# Shaping a minibinder against a PqqD family protein

The target is a PqqD family protein from Neoroseomonas, or possibly one domain of it. The binding site lies mostly on its strands, which offer exposed backbone and a hydrophobic patch bordered by arginines.

Target sequence: MTVSISVFCPTDCFRLEPGVRLRPVPELGHCLAYTPARPALHRLNPSAWLLAELADGRPLAAIAADFGEAMAEIGGEAKLSDVEAALVGLIELGIVGKLATPATEGSQNA

The starting minibinder, 84 residues long: SVKSLELEVDGQLYRFVLDGDNLSVYPVEDGKPEYDYEEFKRRILEEGKMTVNDTDNGQPVELSAIETDAALDLIDEAIEDLQQ

Predicted structure:
């Protein structure tokens, strides 16, 4: 059975939700985030921080490529499924949003 | 006009209300009195215990002093956005 490797399309784009603010704490390798629509503060670990920074409207393919490059620089690795799972988590917290896609418009008018 | 934002800190929801130059903090809970924003910051800094959600395990985490300063700066910035 195929698991979540195809949760998003490679062309799906992601950005910070409106009004989300980030404040890095580079001394500790953390970043704080404020999510006004789900009002809370979050502490982002280095991986979540990097993903939030990469979420500037670019597609998943570019996010995964840049994230993988950063992980390789520190001797790590990242599977696409890891990036997708992390993005799902950031979306659930209200930090990142997936930009609308026009491909499914017809099925929601019924 | 009056502008506001909400923020959860230490499991308590607060409403920050900007009315002209006056910035008040209301714990969004029945029976709790308002106090000003400087008192809110003083309590956080003096107690040294600000708890936020940690994305590593989805559990609350107590911030260090450096992280607490950064969190208060974030709140200041969010409040500055209300002034626009």
């Amino acid at each position: 059975m195929t698991v979540s490797i195809s949760v998003f399309c490679p062309t799906d784009c992601f950005r910070l939700e409106p009004g989300v603010r980030l404040r890095p704490v580079p001394e500790l390798g953390h970043c704080l985030a404020y999510t006004p629509a789900r009002p809370a503060l979050h502490r982002l670990n280095p991986s979540a921080w990097l993903l939030a920074e990469l979420a500037d409207g670019r597609p998943l393919a570019a996010i995964a490529a840049d994230f993988g490059e950063a992980m390789a620089e520190i001797g790590g690795e990242a599977k696409l499924s890891d990036v997708e799972a992390a993005l799902v988590g950031l979306i659930e917290l209200g930090i990142v949003g997936k930009l609308a896609t026009p491909a499914t418009e017809g099925s929601q008018n019924a | 006009s009056v502008k506001s934002l909400e923020l959860e800190v230490d499991g308590q929801l607060y409403r920050f209300v900007l009315d002209g130059d006056n910035l008040s903090v209301y714990p969004v809970e029945d029976g709790k009195p308002e106090y000003d924003y400087e008192e809110f910051k003083r309590r956080i800094l003096e107690e040294g215990k600000m708890t936020v959600n940690d994305t590593d395990n989805g559990q609350p985490v107590e911030l260090s002093a450096i992280e607490t300063d950064a969190a208060l700066d974030l709140i200041d910035e969010a409040i500055e956005d209300l002034q626009q």

All structures and outcomes here are computed predictions, not measurements.

Initially, binder Asn53 and Thr55 pair backbone to backbone with target Leu41 and Arg43, as binder Glu8 does with target Pro39. The binder's second helix lays Leu74 on the patch around target Leu32, Tyr34 and Leu41, while its acidic residues meet target Arg21, Arg23 and Arg43. Each variant makes substitutions in the incumbent, the best binder so far, and is compared with it.

## 1. Glu6Asp + Glu67Met

After Glu6Asp + Glu67Met, the binder is predicted to hold the target more tightly than the starting design does. In the second helix, Met67 gives up a salt bridge to target Arg43 and a hydrogen bond to His30, but extends its packing from target Val25 and Leu28 to Leu32 and Arg43. Binder Asp6 keeps the old contacts, so the added nonpolar packing is the likelier cause, though it is not tested alone. Both substitutions carry forward.

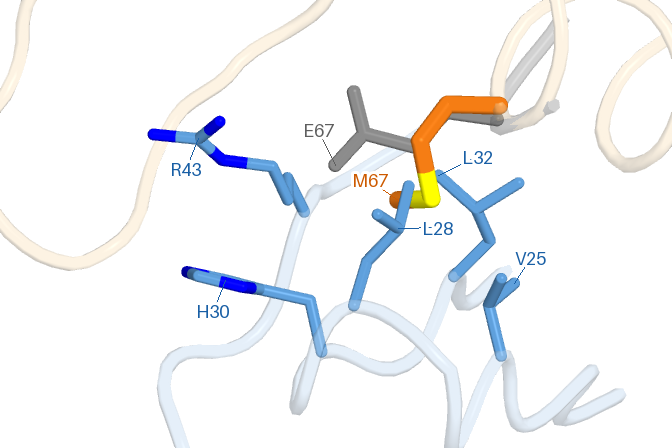
Glu67Met beside target Val25, Leu28, Leu32 and Arg43, with the old side chain gray, the new one orange and target residues blue. In every panel, a dashed line is a polar contact in that particular model; the description keeps to bonds found in a majority of the models.

## 2. Leu5His + Asp54Ser + Leu63Phe + Leu74Ile

Leu5His + Asp54Ser + Leu63Phe + Leu74Ile renders the binder far less sticky in the prediction. No reliable placement emerges, so the new contacts are unknown. Serine cannot keep binder Asp54's salt bridge to target Arg43, and isoleucine may fit the patch poorly, but any of the four could be responsible.

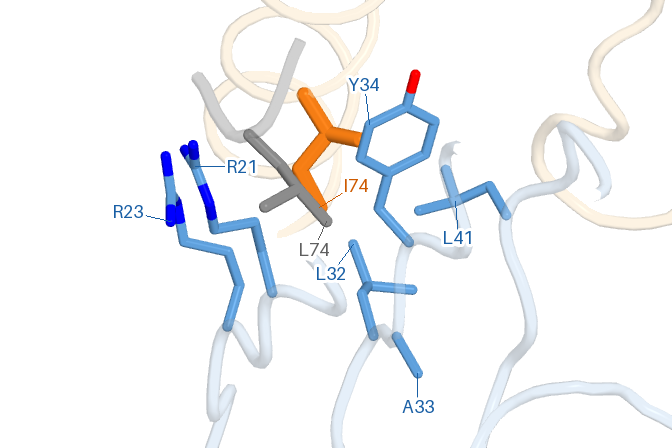
Leu74Ile among target Arg23, Leu32, Tyr34 and Leu41.

## 3. Thr55Ala + Ala78Leu

The variant Thr55Ala + Ala78Leu gives a predicted affinity gain. In its loop, binder Ala55 loses threonine's side-chain hydrogen bonds but keeps the backbone pairing with target Arg43 and contact with Leu44. In the helix, binder Leu78 reaches target Arg21 as well as Tyr34. That broader coverage may outweigh the lost bonds and some reduced packing by binder Asp73 and Leu74. This variant becomes the incumbent.

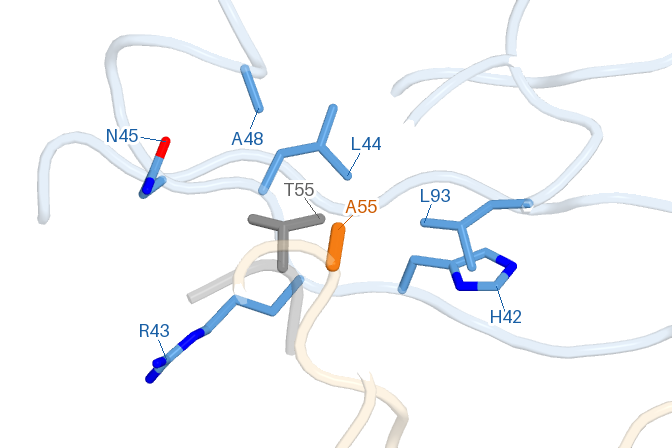
Thr55Ala beside target Arg43, Leu44, Asn45 and Ala48.

## 4. Val52Pro + Glu77Leu

After Val52Pro + Glu77Leu, the binder is expected to hold on far more loosely than the incumbent. Binder Pro52 still touches target Leu41 and adds His42, but its neighbor Asn53 loses contact with that histidine. Binder Leu77 forfeits a salt bridge to target Arg23. Strand distortion by proline and the missing charge may both contribute.

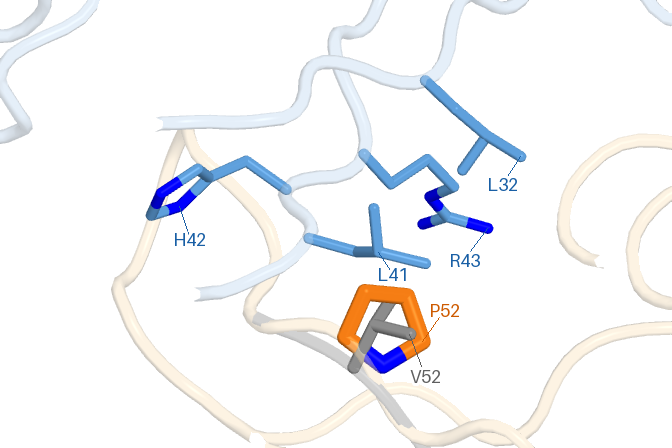
Val52Pro near target Leu41, His42 and Arg43.

## 5. Leu7Phe + Leu74Gln

Leu7Phe + Leu74Gln makes the modelled binder much less sticky, with no dependable bound arrangement. In the incumbent, Leu7 on the first strand rests against target Tyr34, Ala40 and Leu41. Phenylalanine may crowd that space, while binder Gln74 would bring a polar amide to the hydrophobic patch.

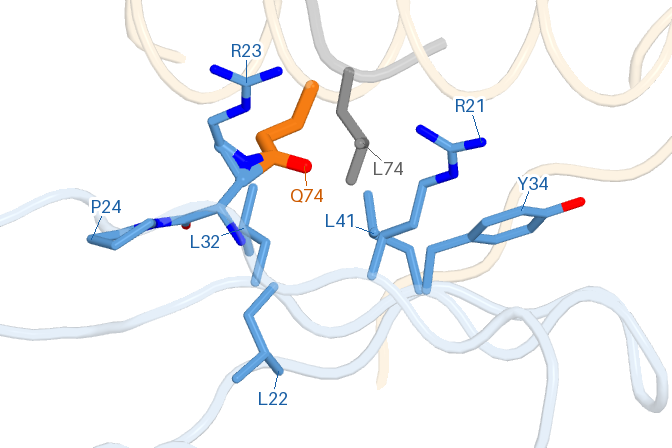
Leu74Gln with target Arg21, Arg23, Leu32 and Tyr34.

## 6. Ser64Met + Ala71Asp

Ser64Met + Ala71Asp brings a large predicted affinity loss, and the complex becomes uncertain. Binder Ser64 previously just grazes target Leu28, as binder Ala71 does target Leu32 and Leu41. A carboxylate facing those two leucines would probably shed water without finding a compensating partner.

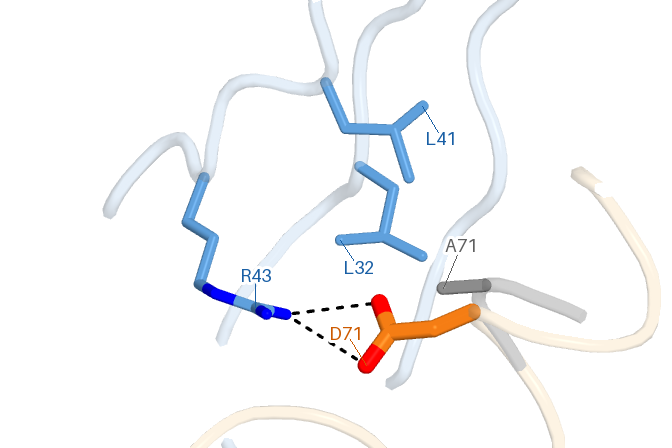
Ala71Asp near target Leu32, Leu41 and Arg43.

## 7. Ala70Val + Ala71Gln

After Ala70Val + Ala71Gln, the predicted hold is far looser than the incumbent's, and no placement is convincing. Both original alanines lightly brush the target around Leu32. Their small size may let the helix lie close, which would also fit the result with Ala71Asp.

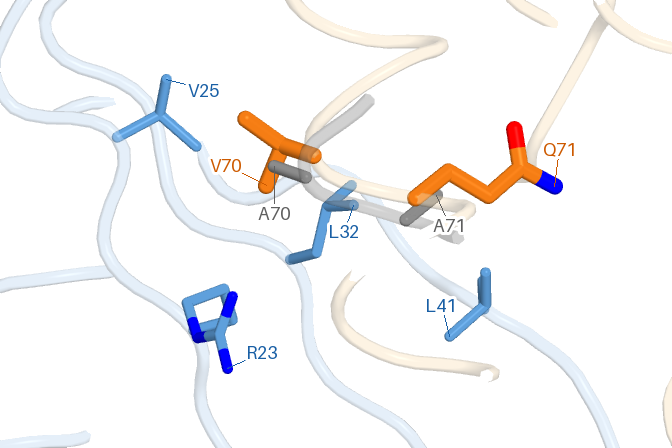
Ala70Val + Ala71Gln with target Arg23, Val25, Leu32 and Leu41.

## 8. Ala55Leu + Asp56Glu

Ala55Leu + Asp56Glu is computed to leave the binder less sticky. Binder Leu55 keeps its backbone pairing and newly reaches target Gly89, Leu90 and Leu93, while binder Glu56 retains the hydrogen bond to target Asn45. The contacts increase, so they do not explain the loss.

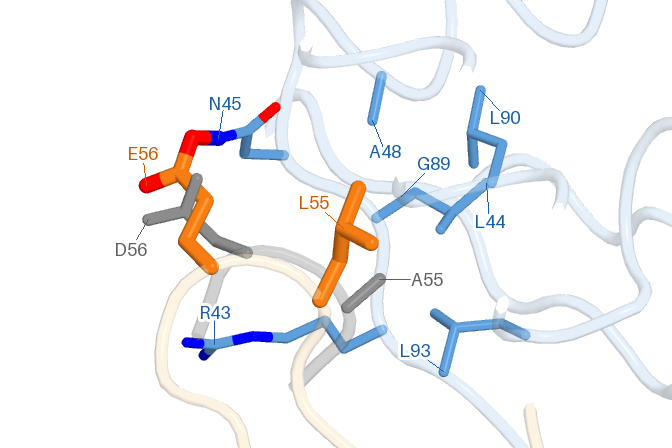
Ala55Leu + Asp56Glu beside target Leu44, Asn45, Leu90 and Leu93.

## 9. Leu7Lys + Val52Glu + Asp56Gln + Ser64Arg

For Leu7Lys + Val52Glu + Asp56Gln + Ser64Arg, predicted affinity falls sharply. Binder Leu7 and Val52 both touch target Leu41 in the incumbent, so charging them plausibly spoils a nonpolar cluster. Without a trustworthy bound structure, that remains an inference.

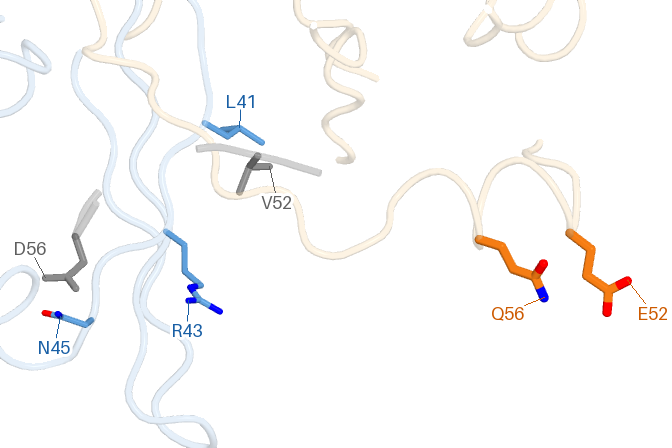
Asp56Gln + Val52Glu, overlaid on the incumbent's pose, near target Leu41, Arg43 and Asn45.

## 10. Leu7Glu + Ala55Pro + Ile66Lys + Leu78Ala

After Leu7Glu + Ala55Pro + Ile66Lys + Leu78Ala, the binder is predicted to grip far more weakly, and its position is unresolved. Charges replace the side chains by which binder Leu7 meets target Tyr34 and binder Ile66 meets target Leu28. Proline also lacks the amide hydrogen used in backbone pairing, and alanine shortens the reach of binder position 78. Any of these could matter.

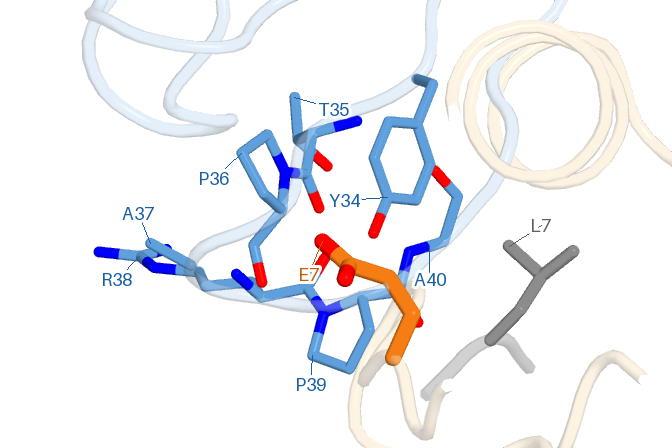
Leu7Glu, overlaid on the incumbent's pose, near target Tyr34, Pro39 and Ala40.

## 11. Leu63Trp + Asp73Gln

Leu63Trp + Asp73Gln renders the binder far less sticky by prediction. Binder loop residue 63 keeps target Leu32 but swaps Arg43 for Leu41. Binder Gln73 offers target Arg23 a neutral hydrogen bond in place of a salt bridge. The ring's bulk, the lost charge or both may be costly.

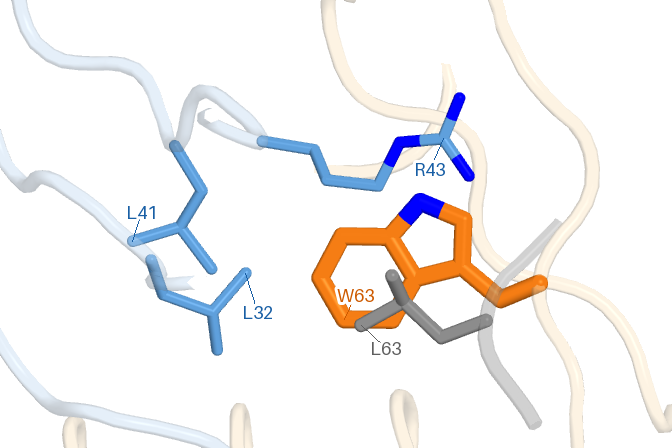
Leu63Trp beside target Leu32, Leu41 and Arg43.

## 12. Met50Arg + Asn53Gln

The variant Met50Arg + Asn53Gln shows a predicted affinity loss. Binder Gln53 preserves the backbone pairing but drops the hydrogen bond to target His42, perhaps because its amide sits one carbon farther out. Binder Arg50 also loses methionine's faint contact with target Leu41.

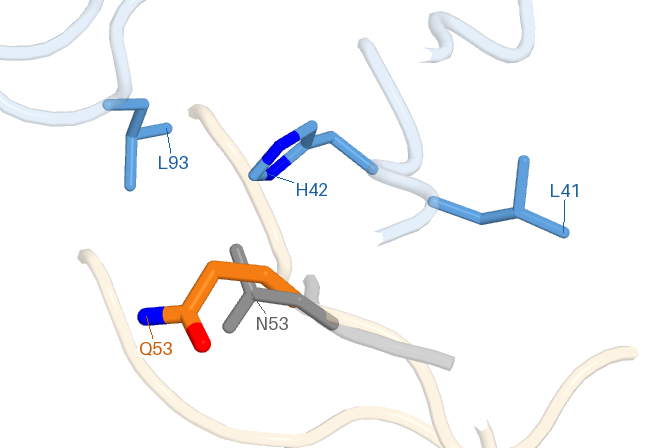
Asn53Gln beside target Leu41, His42 and Leu93.

## 13. Val52Gln + Asn53Gly

After Val52Gln + Asn53Gly, the computed hold is much looser than the incumbent's. Binder Gln52 still meets target Leu41, but binder Gly53 loses its backbone bond to that residue and its contacts with target His42. Binder Ala55 also leaves target Leu44. Flexible glycine probably supports the paired strand poorly.

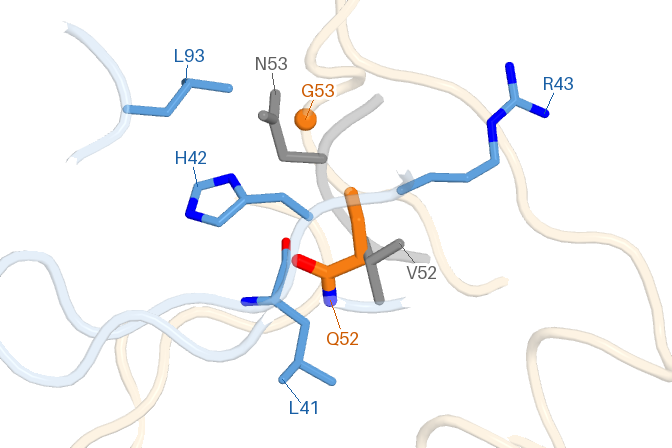
Val52Gln + Asn53Gly along target Leu41, His42 and Arg43.

## 14. Asp54Pro + Leu78Glu

Asp54Pro + Leu78Glu is expected to make the binder far less sticky. Binder Glu78 gains a salt bridge to target Arg21, while binder Pro54 loses one to target Arg43. Next door, Asn53 releases its hydrogen bonds to target Leu41 and His42, suggesting again that proline disturbs this strand.

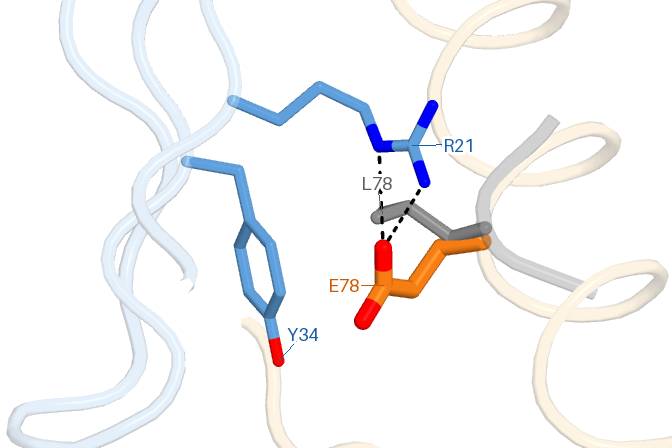
Leu78Glu beside target Arg21 and Tyr34.

## 15. Ala55Ser + Leu78Gly

Ala55Ser + Leu78Gly yields a large drop in predicted affinity. Binder Ser55 adds a hydrogen bond to the backbone of target Arg43, but binder Gly78 loses target Tyr34 and scarcely reaches Arg21. Lost packing and glycine's weak tendency to form helices are plausible causes.

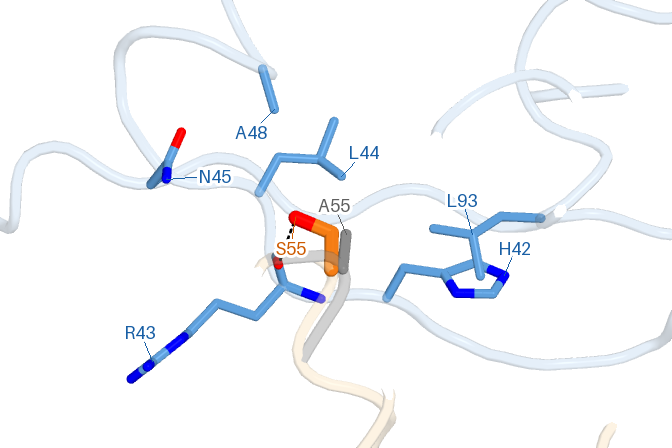
Ala55Ser near target Arg43, Leu44 and Asn45.

## 16. Ala55Ile + Leu78Tyr

After Ala55Ile + Leu78Tyr, the binder is modelled as holding on far more loosely. Binder Ile55 adds target Ala48, Leu90 and Leu93, and binder Tyr78 hydrogen-bonds to the backbone of target Gly19 and Arg21. As with Ala55Leu, the extra contacts leave the decline unexplained.

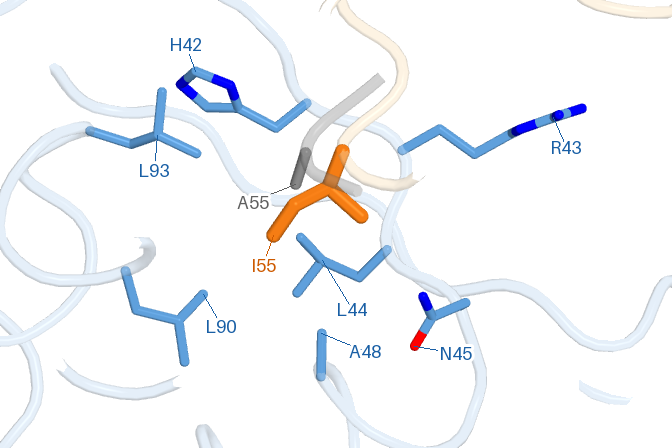
Ala55Ile among target Leu44, Ala48, Leu90 and Leu93.

## 17. Leu7Ile + Glu8Ala + Ser24Asn + Leu74Phe

Leu7Ile + Glu8Ala + Ser24Asn + Leu74Phe is predicted to render the binder stickier. Where the incumbent's Leu74 packs only against target Arg23, Phe74 also covers target Arg21, Leu22, Leu32, Ala33, Tyr34 and Leu41. Binder Ile7 retains target Tyr34 and Leu41, binder Ala8 keeps its backbone bond and picks up target Ala40, and binder Asn24 makes no lasting contact. The broad aromatic ring is the likeliest contributor, though its effect is not isolated. All four substitutions are kept.

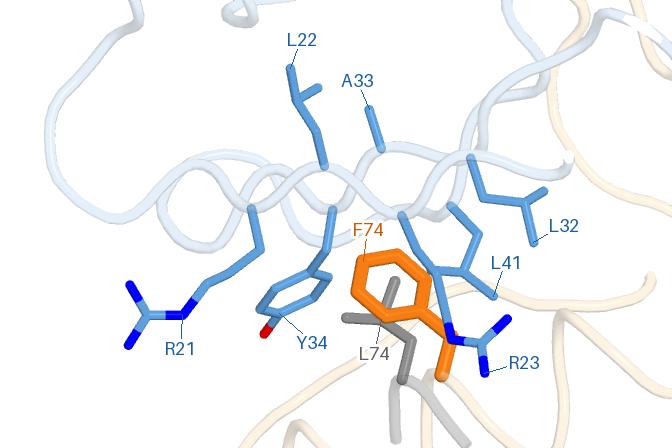
Leu74Phe among target Arg21, Arg23, Leu32, Tyr34 and Leu41.

## What this target wants from a binder

The best design is variant 17, which inherits the substitutions of variants 1 and 3. Its interface is modelled with confidence, and its predicted binding is far better than the starting design's.

Final sequence: SVKSLDIAVDGQLYRFVLDGDNLNVYPVEDGKPEYDYEEFKRRILEEGKMTVNDADNGQPVELSAIMTDAALDFIDELIEDLQQ

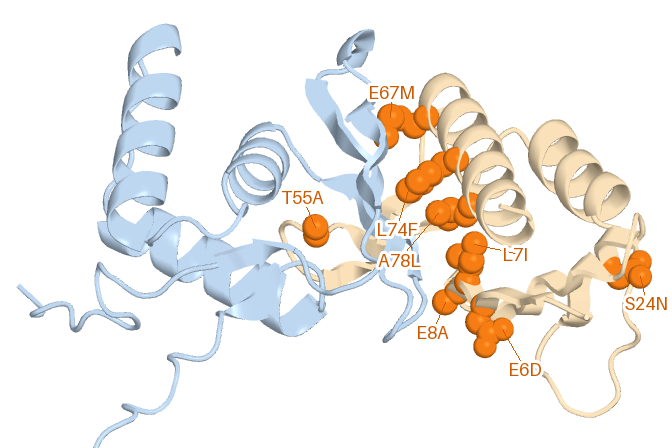
The final complex, with the target pale blue, the binder pale orange and side chains that differ from the start as orange spheres.

Because substitutions always come in groups, preferences at single positions are inferred. The predictions favor an intact binder strand along target Leu41 to Arg43, with nonpolar Val52, hydrogen-bonding Asn53 and acidic Asp54, followed by a small Ala55. Binder position 8 adds a backbone anchor at target Pro39.

Over the hydrophobic patch, they favor a binder with an aliphatic residue at 7, methionine at 67, phenylalanine at 74 and leucine at 78, with alanines at 70 and 71. Around it, the best design keeps acids at 73, 77 and 81, near target Arg23 and Arg21.

The predictions disfavor proline or glycine in the pairing strand, charges facing the target's leucines, and extra bulk at binder positions 55, 63, 70 and 71. Reaching for target Leu90 and Leu93 brings no predicted benefit here. The favored approach is to cover the central patch while preserving the backbone pairing beside it.